Client: The target is the MD-2-related lipid-recognition domain-containing protein from Strigamia maritima.
Target sequence: MASKTFSFFALAIIAVFIHSGHADLQYTDCGSKTGTLEKVDMIPPCVTEVCTLPSGQNVTIKLTFKSNEVAKSVTAVVHGLIGGLPFPFPLPNPNACQDSGLTCPLQASTEYQYHEELPILSSYPKLAVTIKYELVDENKEDIVCVEIPSQIK
Starting nanobody, numbered sequentially along the chain: QVQLQESGGGLVQPGGSLRLSCAASGDTSNVVYYGWYRQAPGHQRELVAVKLIGLAPIYTESVKGRFTISRDNARKMVYLQMNSLKPEDTAVYYCNALKQIERGDLLTQRHYWGQGTQVTVSS

Modelled complex:
Amino acid sequence: MASKTFSFFALAIIAVFIHSGHADLQYTDCGSKTGTLEKVDMIPPCVTEVCTLPSGQNVTIKLTFKSNEVAKSVTAVVHGLIGGLPFPFPLPNPNACQDSGLTCPLQASTEYQYHEELPILSSYPKLAVTIKYELVDENKEDIVCVEIPSQIK
Amino acid sequence: QVQLQESGGGLVQPGGSLRLSCAASGDTSNVVYYGWYRQAPGHQRELVAVKLIGLAPIYTESVKGRFTISRDNARKMVYLQMNSLKPEDTAVYYCNALKQIERGDLLTQRHYWGQGTQVTVSS
């Protein structure tokens, strides 16, 4: 009886897992009506589930969205939700049609990238806050609405 | 923890005034805001007024121009001055405090409530 031994060389598949050191920015769509929110970015980048907003500095907010309407004007409105209550966080430039990456009127079925500086004034208390960021049209309807869990430190 | 005790509720005729008081005791450090909420029978508790330290007060629309929230830090008192009262203002009024809590690198928050004081506006 001839015994045939087959040596199987087990090729170890070394899976290289690239671990991203950044958590994705956590956000909730809070009622985008006439647009579709596609991406939310922040500078400096949000590296945890709760974004740290440095007191006395600006943060850059970027919103990528598709407009589903013709919008003649776009106004940015920002609130800080503290204990669930909306406190105004005024922007220096609430007119999103100027210097914010938008060209108004917005066209239907068209993708846009909005950007603006959000000042985190040193007079703001250092606390947990959800940033509610809205782009509203001339009819005060939400094109996009986003809520970003944050803390001011 | 914070303890809150309301007083000054009662029966008042339409157009009248009341001043609610809230005594705060215990550890009042790290209080973010004090507020007043109210609850009428068969309704959910709703915001009336809130005073966040460092910002202007916020009022629900139905009480703007009639109610004023204020605080006396030395006496650890929170007040709600209610003028031009209407039957719709009938409710149990609750004092509220929001406290900030640090848990490692994260900030969290907790609400504290008083027992409430009844306000009845009726002819």
């Amino acid at each position: 009886m001839a015994s045939k031994t087959f040596s199987f060389f087990a090729l170890a598949i070394i899976a290289v897992f690239i671990h991203s050191g950044h958590a994705d920015l956590q956000y909730t769509d809070c009622g985008s009506k006439t647009g579709t929110l596609e991406k939310v970015d922040m500078i400096p980048p949000c590296v945890t589930e709760v974004c740290t907003l440095p007191s006395g500095q600006n943060v850059t907010i970027k919103l990528t969205f598709k407009s589903n309407e013709v919008a003649k004007s776009v106004t940015a409105v920002v609130h800080g939700l503290i204990g669930g209550l909306p406190f105004p966080f005024p922007l220096p430039n609430p007119n999103a049609c100027q210097d914010s990456g938008l060209t108004c009127p917005l066209q239907a079925s068209t993708e846009y990238q909005y950007h603006e500086e959000l000042p985190i004034l040193s007079s703001y208390p250092k606390l947990a806050v959800t940033i509610k960021y809205e782009l509203v049209d001339e009819n005060k309807e939400d094109i996009v609405c986003v809520e970003i869990p944050s803390q001011i430190k | 923890q914070v303890q809150l005790q309301e007083s000054g509720g009662g029966l008042v005729q339409p157009g009248g005034s009341l001043r609610l008081s809230c005594a705060a005791s215990g550890d009042t450090s790290n209080v973010v805001y004090y507020g007043w909420y109210r609850q009428a029978p068969g309704h959910q508790r709703e915001l009336v007024a809130v005073k966040l330290i460092g910002l202007a007060p916020i009022y629900t629309e139905s009480v703007k121009g009639r109610f004023t929230i204020s605080r006396d830090n030395a006496r650890k008192m929170v007040y709600l001055q209610m003028n031009s009262l209407k039957p719709e203002d009938t409710a149990v009024y609750y004092c509220n405090a929001l406290k900030q809590i640090e848990r490692g690198d994260l900030l969290t928050q907790r609400h504290y409530w008083g027992q409430g004081t009844q306000v009845t506006v009726s002819s």
Every statement about binding here is inferred by computation; none of it has been observed in an experiment. I'm deciding whether to order the I58L mutant, changed in CDR2. Is it predicted to bind better or worse than the reference, which for now is the starting design?

Consultant: Neither; predicted binding is about the same, so the reference stays as it is. The binder's Ile58 lies against the target's Phe87, and Leu58 does likewise. The two side chains are equally large and equally greasy, which probably explains why the exchange changes so little.

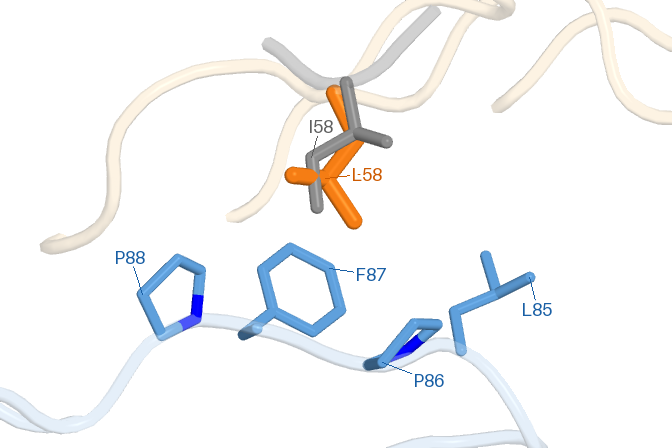
Close-up of I58L, with the old side chain in gray, the new one in orange, and the target's Leu85, Pro86, Phe87 and Pro88 in blue. The close-ups each come from a single predicted structure, whose polar contacts are dashed; the discussion ignores those that don't recur across predictions.

Client: Next is V50R, also in CDR2. Does it favour or disfavour binding?

Consultant: It is predicted to disfavour binding, so Val50 stays. In the reference, the binder's Val50 sits against the target's Leu85. Arg50 still reaches that leucine, so the contact itself survives. What changes is the character of the side chain: a small, greasy group becomes a long, charged one. A charge beside a hydrophobic leucine is a likely source of the predicted loss.

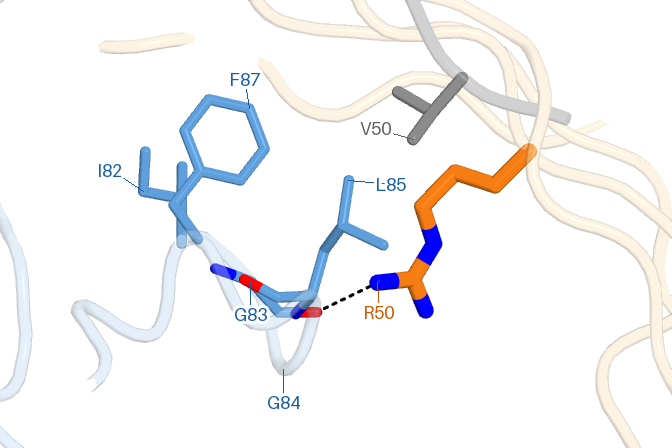
Close-up of V50R beside the target's Ile82, Gly83, Gly84, Leu85 and Phe87.

Client: Take Y33V+H111N, one mutation in CDR1 and one in CDR3. Would this mutant outcompete the reference?

Consultant: Plausibly not; the two look evenly matched in the predictions, and neither mutation is carried forward. The binder's Tyr33 covers the target's Ile82 and Leu85, whereas Val33 only grazes Ile82. His111 has a marginal contact with Gly83, and Asn111 has no lasting one. The binder's Leu55 also loses its hold on Phe87. That list would suggest a decline, so the contacts don't explain the tie. Since the mutations come together, one could also be masking the other.

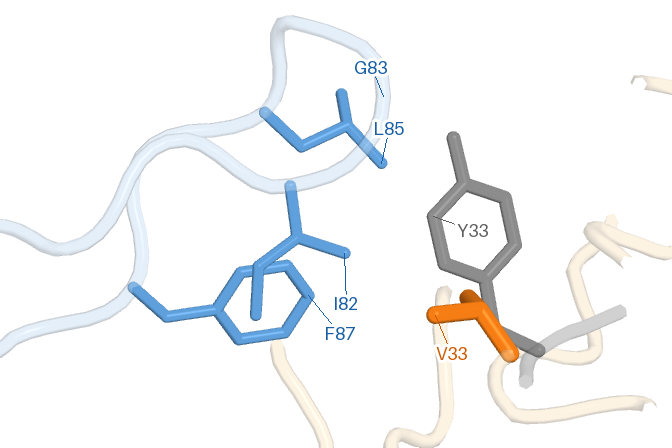
Close-up of Y33V, with the target's Ile82, Gly83, Leu85 and Phe87.

Client: Back to position 50, this time with a greasy replacement: V50L. Can it be regarded as beneficial?

Consultant: No, it is predicted to be detrimental, and by a large margin, so the reference keeps Val50. Val50 rests on the target's Leu85, but the model gives no reliable placement for the mutant, so there are no new contacts to compare. Leucine is as hydrophobic as this spot could ask for, only larger than valine. One inference is that there is little spare room here, which would also fit the result for the bulkier Arg50.

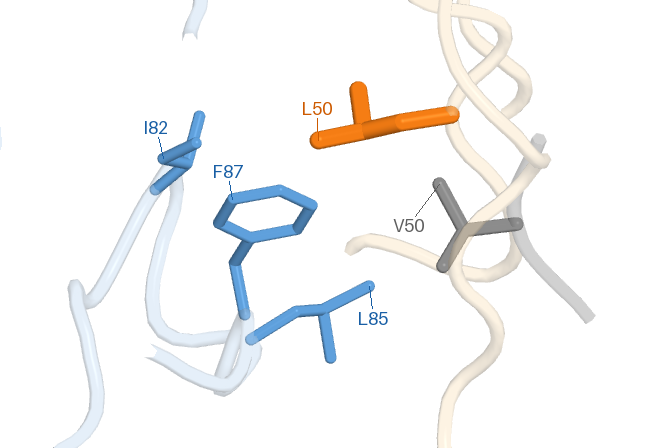
Close-up of V50L, with the target's Ile82, Leu85 and Phe87.

Client: Now L106I, in CDR3. Is predicted binding higher or lower after it?

Consultant: Higher, so L106I joins the reference. The binder's Leu106 touches the target's Val50, and Ile106 touches the same residue. Both side chains are hydrophobic and equal in size; they differ in where they branch. That shape may suit the neighbouring valine better, but the listed contacts are identical and don't account for the gain.

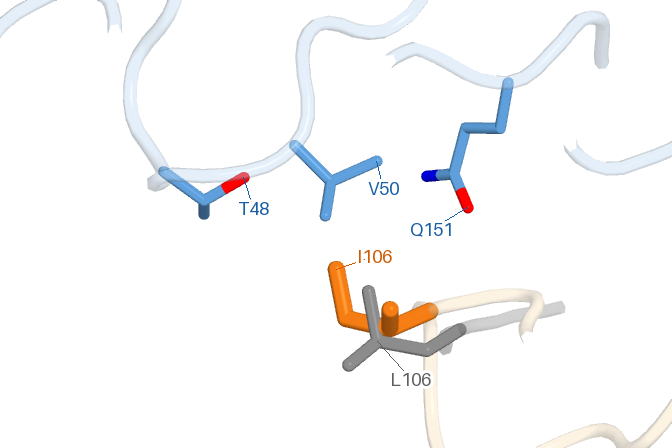
Close-up of L106I, with the target's Thr48, Val50 and Gln151.

Client: With Ile106 in place, consider its neighbour: D105S. Which is predicted to bind more strongly, the mutant or the reference?

Consultant: The reference, so Asp105 stays. Through its own backbone, the binder's residue 105 hydrogen-bonds to the target's Gln151 and Lys153, and Ser105 keeps both bonds. The loss must therefore come from something the contacts don't show. The mutation removes a negative charge close to the positively charged Lys153, and losing that attraction is a reasonable, though unproven, explanation.

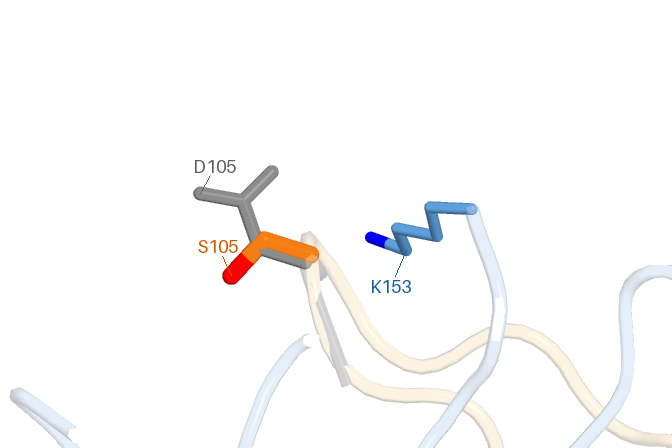
Close-up of D105S, with the target's Lys153.

Client: What about I106N? Should I expect better or worse binding than the reference?

Consultant: Worse; binding is predicted to drop, and Ile106 is kept. Asn106 still touches the target's Val50, but it offers a polar side chain to a hydrophobic partner, which probably weakens the fit. The effect also reaches the next residue: the binder's Leu107 loses its contacts with Gln151 and Lys153.

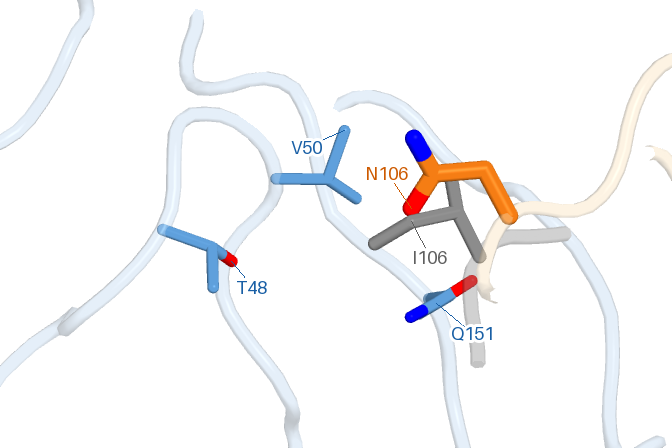
Close-up of I106N, with the target's Thr48, Val50 and Gln151.

Client: Then I106M+L107I, two neighbouring mutations in CDR3. Do they favour or disfavour binding?

Consultant: Together they are predicted to disfavour it, and the reference is unchanged. Met106 has no lasting contact, where Ile106 meets the target's Val50. Leu107 spreads over Leu127, Ala128, Gln151 and Lys153 and has a backbone hydrogen bond to Gln151; Ile107 keeps only its contact with Gln151. Asp105 loses its backbone bonds to Gln151 and Lys153, and the binder's Gln100 loses its side-chain bond to the backbone of Lys126. In CDR2, Leu52 gains Pro125, while Leu55 gains Tyr124 and Pro125. Those gains apparently don't compensate, but the pair can't be separated into individual effects.

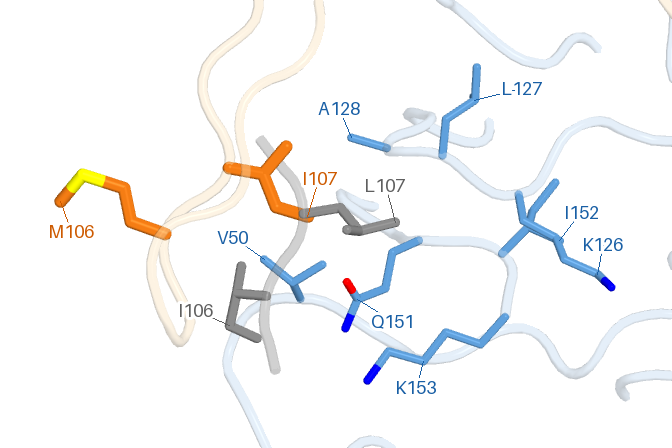
Close-up of I106M+L107I, with the target's Val50, Lys126, Leu127, Ala128, Gln151, Ile152 and Lys153.

Client: The same two positions again, now as I106V+L107S. Would this mutant outcompete the reference?

Consultant: No, plausibly it would lose, according to the predictions, so neither mutation is kept. Val106 only brushes the target's Ala128, and Ser107 holds nothing steadily. The whole binder shifts: Tyr33 and Val50 move onto Phe87 and Leu52 onto Pro125, while Leu98 leaves Ile82 and Gly83 and Gln100 again loses its bond to Lys126. Serine is too small and polar to replace leucine's greasy surface, which may contribute, though Val106 changes at the same time.

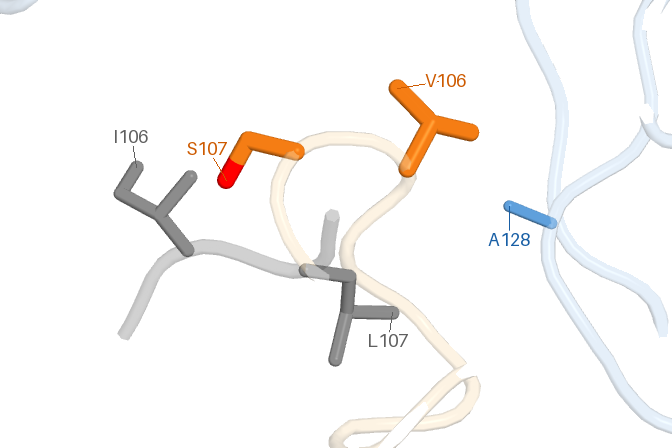
Close-up of I106V+L107S, with the old binder laid onto the new pose and the target's Ala128 shown.

Client: Now I58T+L98F, one mutation in CDR2 and one in CDR3. Is the combination beneficial?

Consultant: No, it is predicted to be strongly detrimental, and the reference stands. Ile58 rests on the target's Phe87, which Thr58 hardly meets. Phe98 keeps Leu98's contacts with Ile82 and Gly83. Elsewhere, Val50 gains Phe87 and Gln100 gains Ala128, but Gln100 gives up Leu127 and its bond to Lys126, and Asp105 loses its backbone bond to Gln151. Threonine's smaller, more polar side chain is a plausible contributor, but the larger Phe98 can't be cleared of blame.

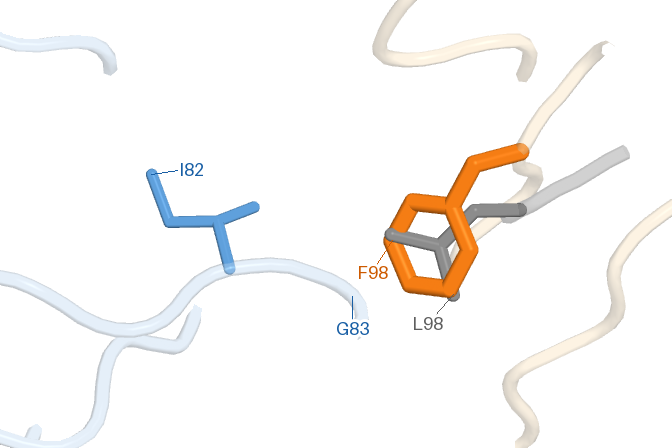
Close-up of L98F from the I58T+L98F mutant, with the target's Ile82 and Gly83.

Client: Staying in CDR2, I53T+L55W. Is predicted binding higher or lower after it?

Consultant: Higher, so both mutations enter the reference. Residue 53 has no lasting target contact before or after. Leu55 touches only the target's Phe87, whereas Trp55 covers Phe87, Phe89, Tyr124 and Pro125, and its side chain hydrogen-bonds to the backbone of Pro88. Tyr33 also gains Phe87, while Gln100 loses its bond to Lys126. A broad aromatic side chain suits this greasy, aromatic patch, so Trp55 is the likelier source of the gain, although it isn't tested alone.

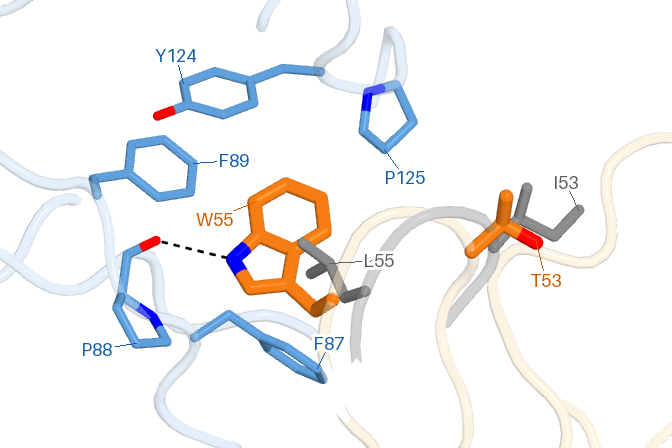
Close-up of I53T+L55W, with the old binder laid onto the new pose and the target's Phe87, Pro88, Phe89, Tyr124 and Pro125 shown.

Client: With Thr53 and Trp55 now in the reference, try W55D+I106R. Which is predicted to bind more strongly?

Consultant: The reference, by a large margin, so Trp55 and Ile106 remain. Asp55 has none of tryptophan's contacts, neither the aromatic and proline neighbours nor the bond to Pro88. Arg106 no longer holds the target's Val50, and Leu107 loses Lys153. Both mutations replace a hydrophobic side chain with a charged one where the target's surface is largely greasy, a likely reason for the drop. How much each contributes can't be told.

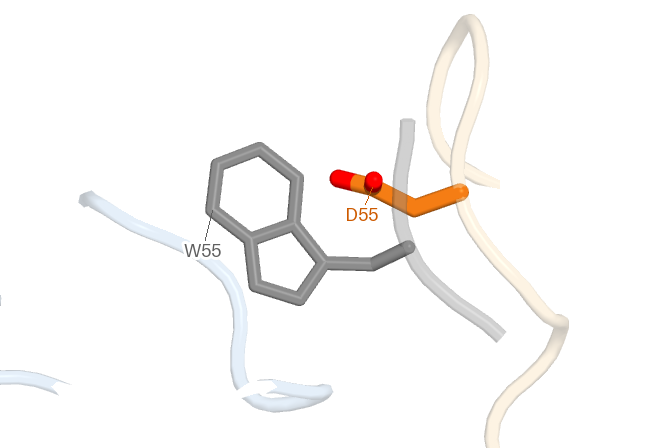
Close-up of W55D from the W55D+I106R mutant, with the old binder laid onto the new pose and no target residue close enough to be drawn.

Client: What about two tyrosines in CDR2, V50Y+L52Y? Better or worse than the reference?

Consultant: Far worse, in the predictions, so both original residues stay. Tyr50 keeps the target's Leu85 and adds Phe87; Leu52's contact with Phe87 gives way to one between Tyr52 and Ile82. His111 gains contact with Gly83 and a side-chain bond to its backbone. Against that, Tyr33 loses Ile82 and Phe87, and Trp55 loses its bond to Pro88. The added bulk may be displacing these neighbours, but the two tyrosines can't be judged separately.

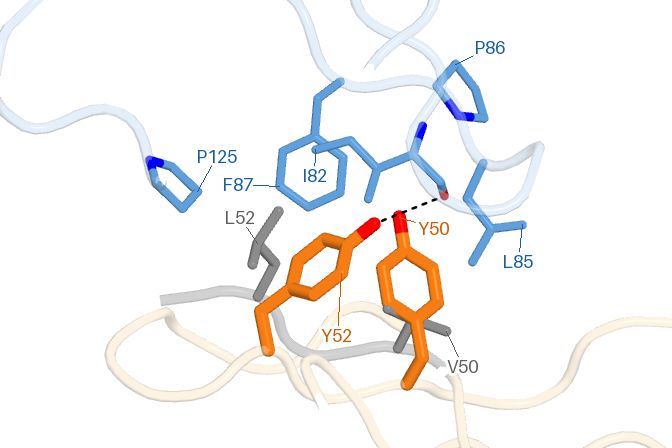
Close-up of V50Y+L52Y, with the target's Ile82, Leu85, Pro86, Phe87 and Pro125.

Client: And V32L+L52W, in CDR1 and CDR2? Does it favour or disfavour binding?

Consultant: It is predicted to disfavour binding, and the reference doesn't change. Leu32 keeps Val32's contact with the target's Leu127. Trp52 holds Phe87 and adds Ile82 and Leu127, while Gln100 regains its bond to Lys126 and His111 again engages Gly83. Yet Tyr33 loses Ile82 and Phe87, and Trp55 loses Phe87. A large aromatic at position 52 may be crowding its neighbours, though Leu32 could share the responsibility.

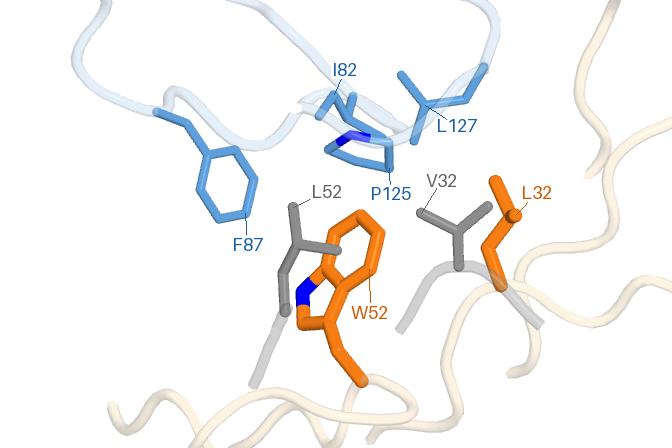
Close-up of V32L+L52W, with the target's Ile82, Phe87, Pro125 and Leu127.

Client: Next, I58M+L107Y, in CDR2 and CDR3. Would this mutant outcompete the reference?

Consultant: Yes, plausibly it would, on the predictions, so both mutations are carried forward. Met58 stays on the target's Phe87 but leaves Pro86. Tyr107 keeps all of Leu107's contacts, including the backbone bond to Gln151, and adds Lys126. Leu52 and Trp55 both gain Ile82, and Gln100 recovers its bond to Lys126. Tyrosine's larger aromatic surface probably helps it cover more of this edge, but Met58's share remains unknown.

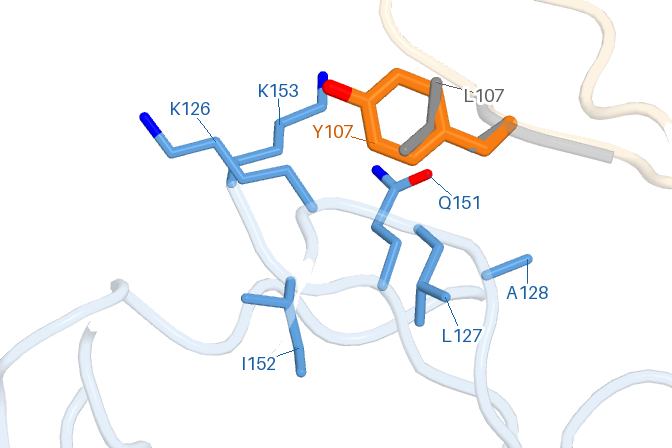
Close-up of L107Y from the I58M+L107Y mutant, with the target's Lys126, Leu127, Ala128, Gln151, Ile152 and Lys153.

Client: Now R110Q, further along CDR3. Is it beneficial?

Consultant: No, it is predicted to be inconsequential, and Arg110 stays. Neither Arg110 nor Gln110 has a lasting contact with the target, so losing the positive charge here seems to matter little.

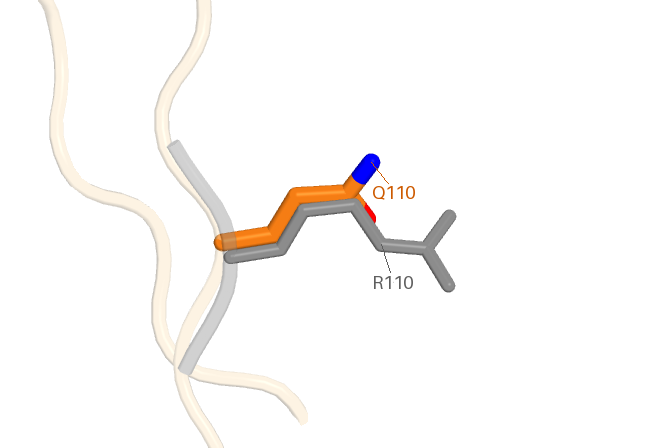
Close-up of R110Q, with no target residue close enough to be drawn.

Client: And S29K in CDR1: is predicted binding higher or lower?

Consultant: Neither; it is essentially the same, and Ser29 is retained. Residue 29 has no lasting target contact before or after. The model does show a salt bridge between the binder's Asp105 and the target's Lys153 that the reference lacks, but it brings no predicted gain.

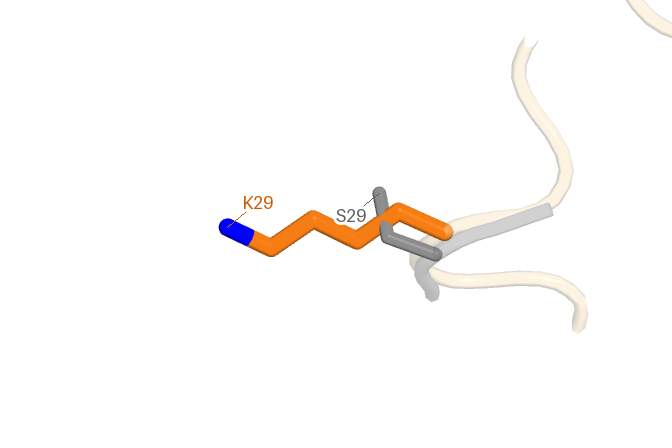
Close-up of S29K, with no target residue close enough to be drawn.

Client: Which design comes out on top, then?

Consultant: The reference after I58M+L107Y. It carries L106I+I53T+L55W+I58M+L107Y and is predicted to bind far better than the starting design.
Final design: QVQLQESGGGLVQPGGSLRLSCAASGDTSNVVYYGWYRQAPGHQRELVAVKLTGWAPMYTESVKGRFTISRDNARKMVYLQMNSLKPEDTAVYYCNALKQIERGDIYTQRHYWGQGTQVTVSS

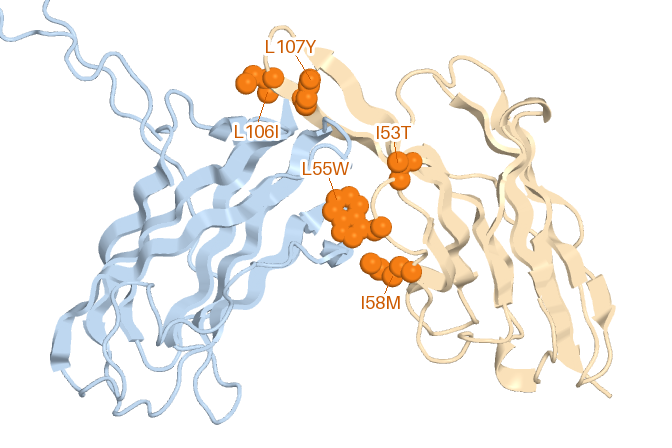
The whole final complex, target in pale blue and binder in pale orange, with the side chains that differ from the start as orange spheres.

Client: So what does this target want from a binder?

Consultant: The predictions favour a mostly greasy surface with a few well-placed polar contacts. In CDR2, position 55 wants a broad aromatic: Trp55 spans the target's Phe87 to Phe89 stretch and reaches Tyr124 and Pro125. Position 50 wants its small valine against Leu85, since arginine and leucine both lose, as does tyrosine alongside L52Y. Leucine is the safer choice at 52, because both larger aromatics lose, though always with a partner mutation. Position 58 accepts Ile, Leu or probably Met against Phe87; threonine is doubtful.

In CDR3, isoleucine is the best residue tried at 106, facing the target's Val50. Asparagine loses there on its own, and Met, Val and Arg lose in company. Position 107 favours a large side chain that can cover Leu127, Ala128 and Lys153, with tyrosine the most promising. Asp105 is worth keeping near Lys153, and Gln100 and Gln109 supply side-chain bonds to the target's backbone, although neither is tested by mutation. Tyr33 touches Ile82 and Leu85, but its importance is unsettled.

Above all, avoid placing charge in the greasy centre or bulk where the fit looks tight, and expect little from positions 29 and 110, which lie away from the contacts.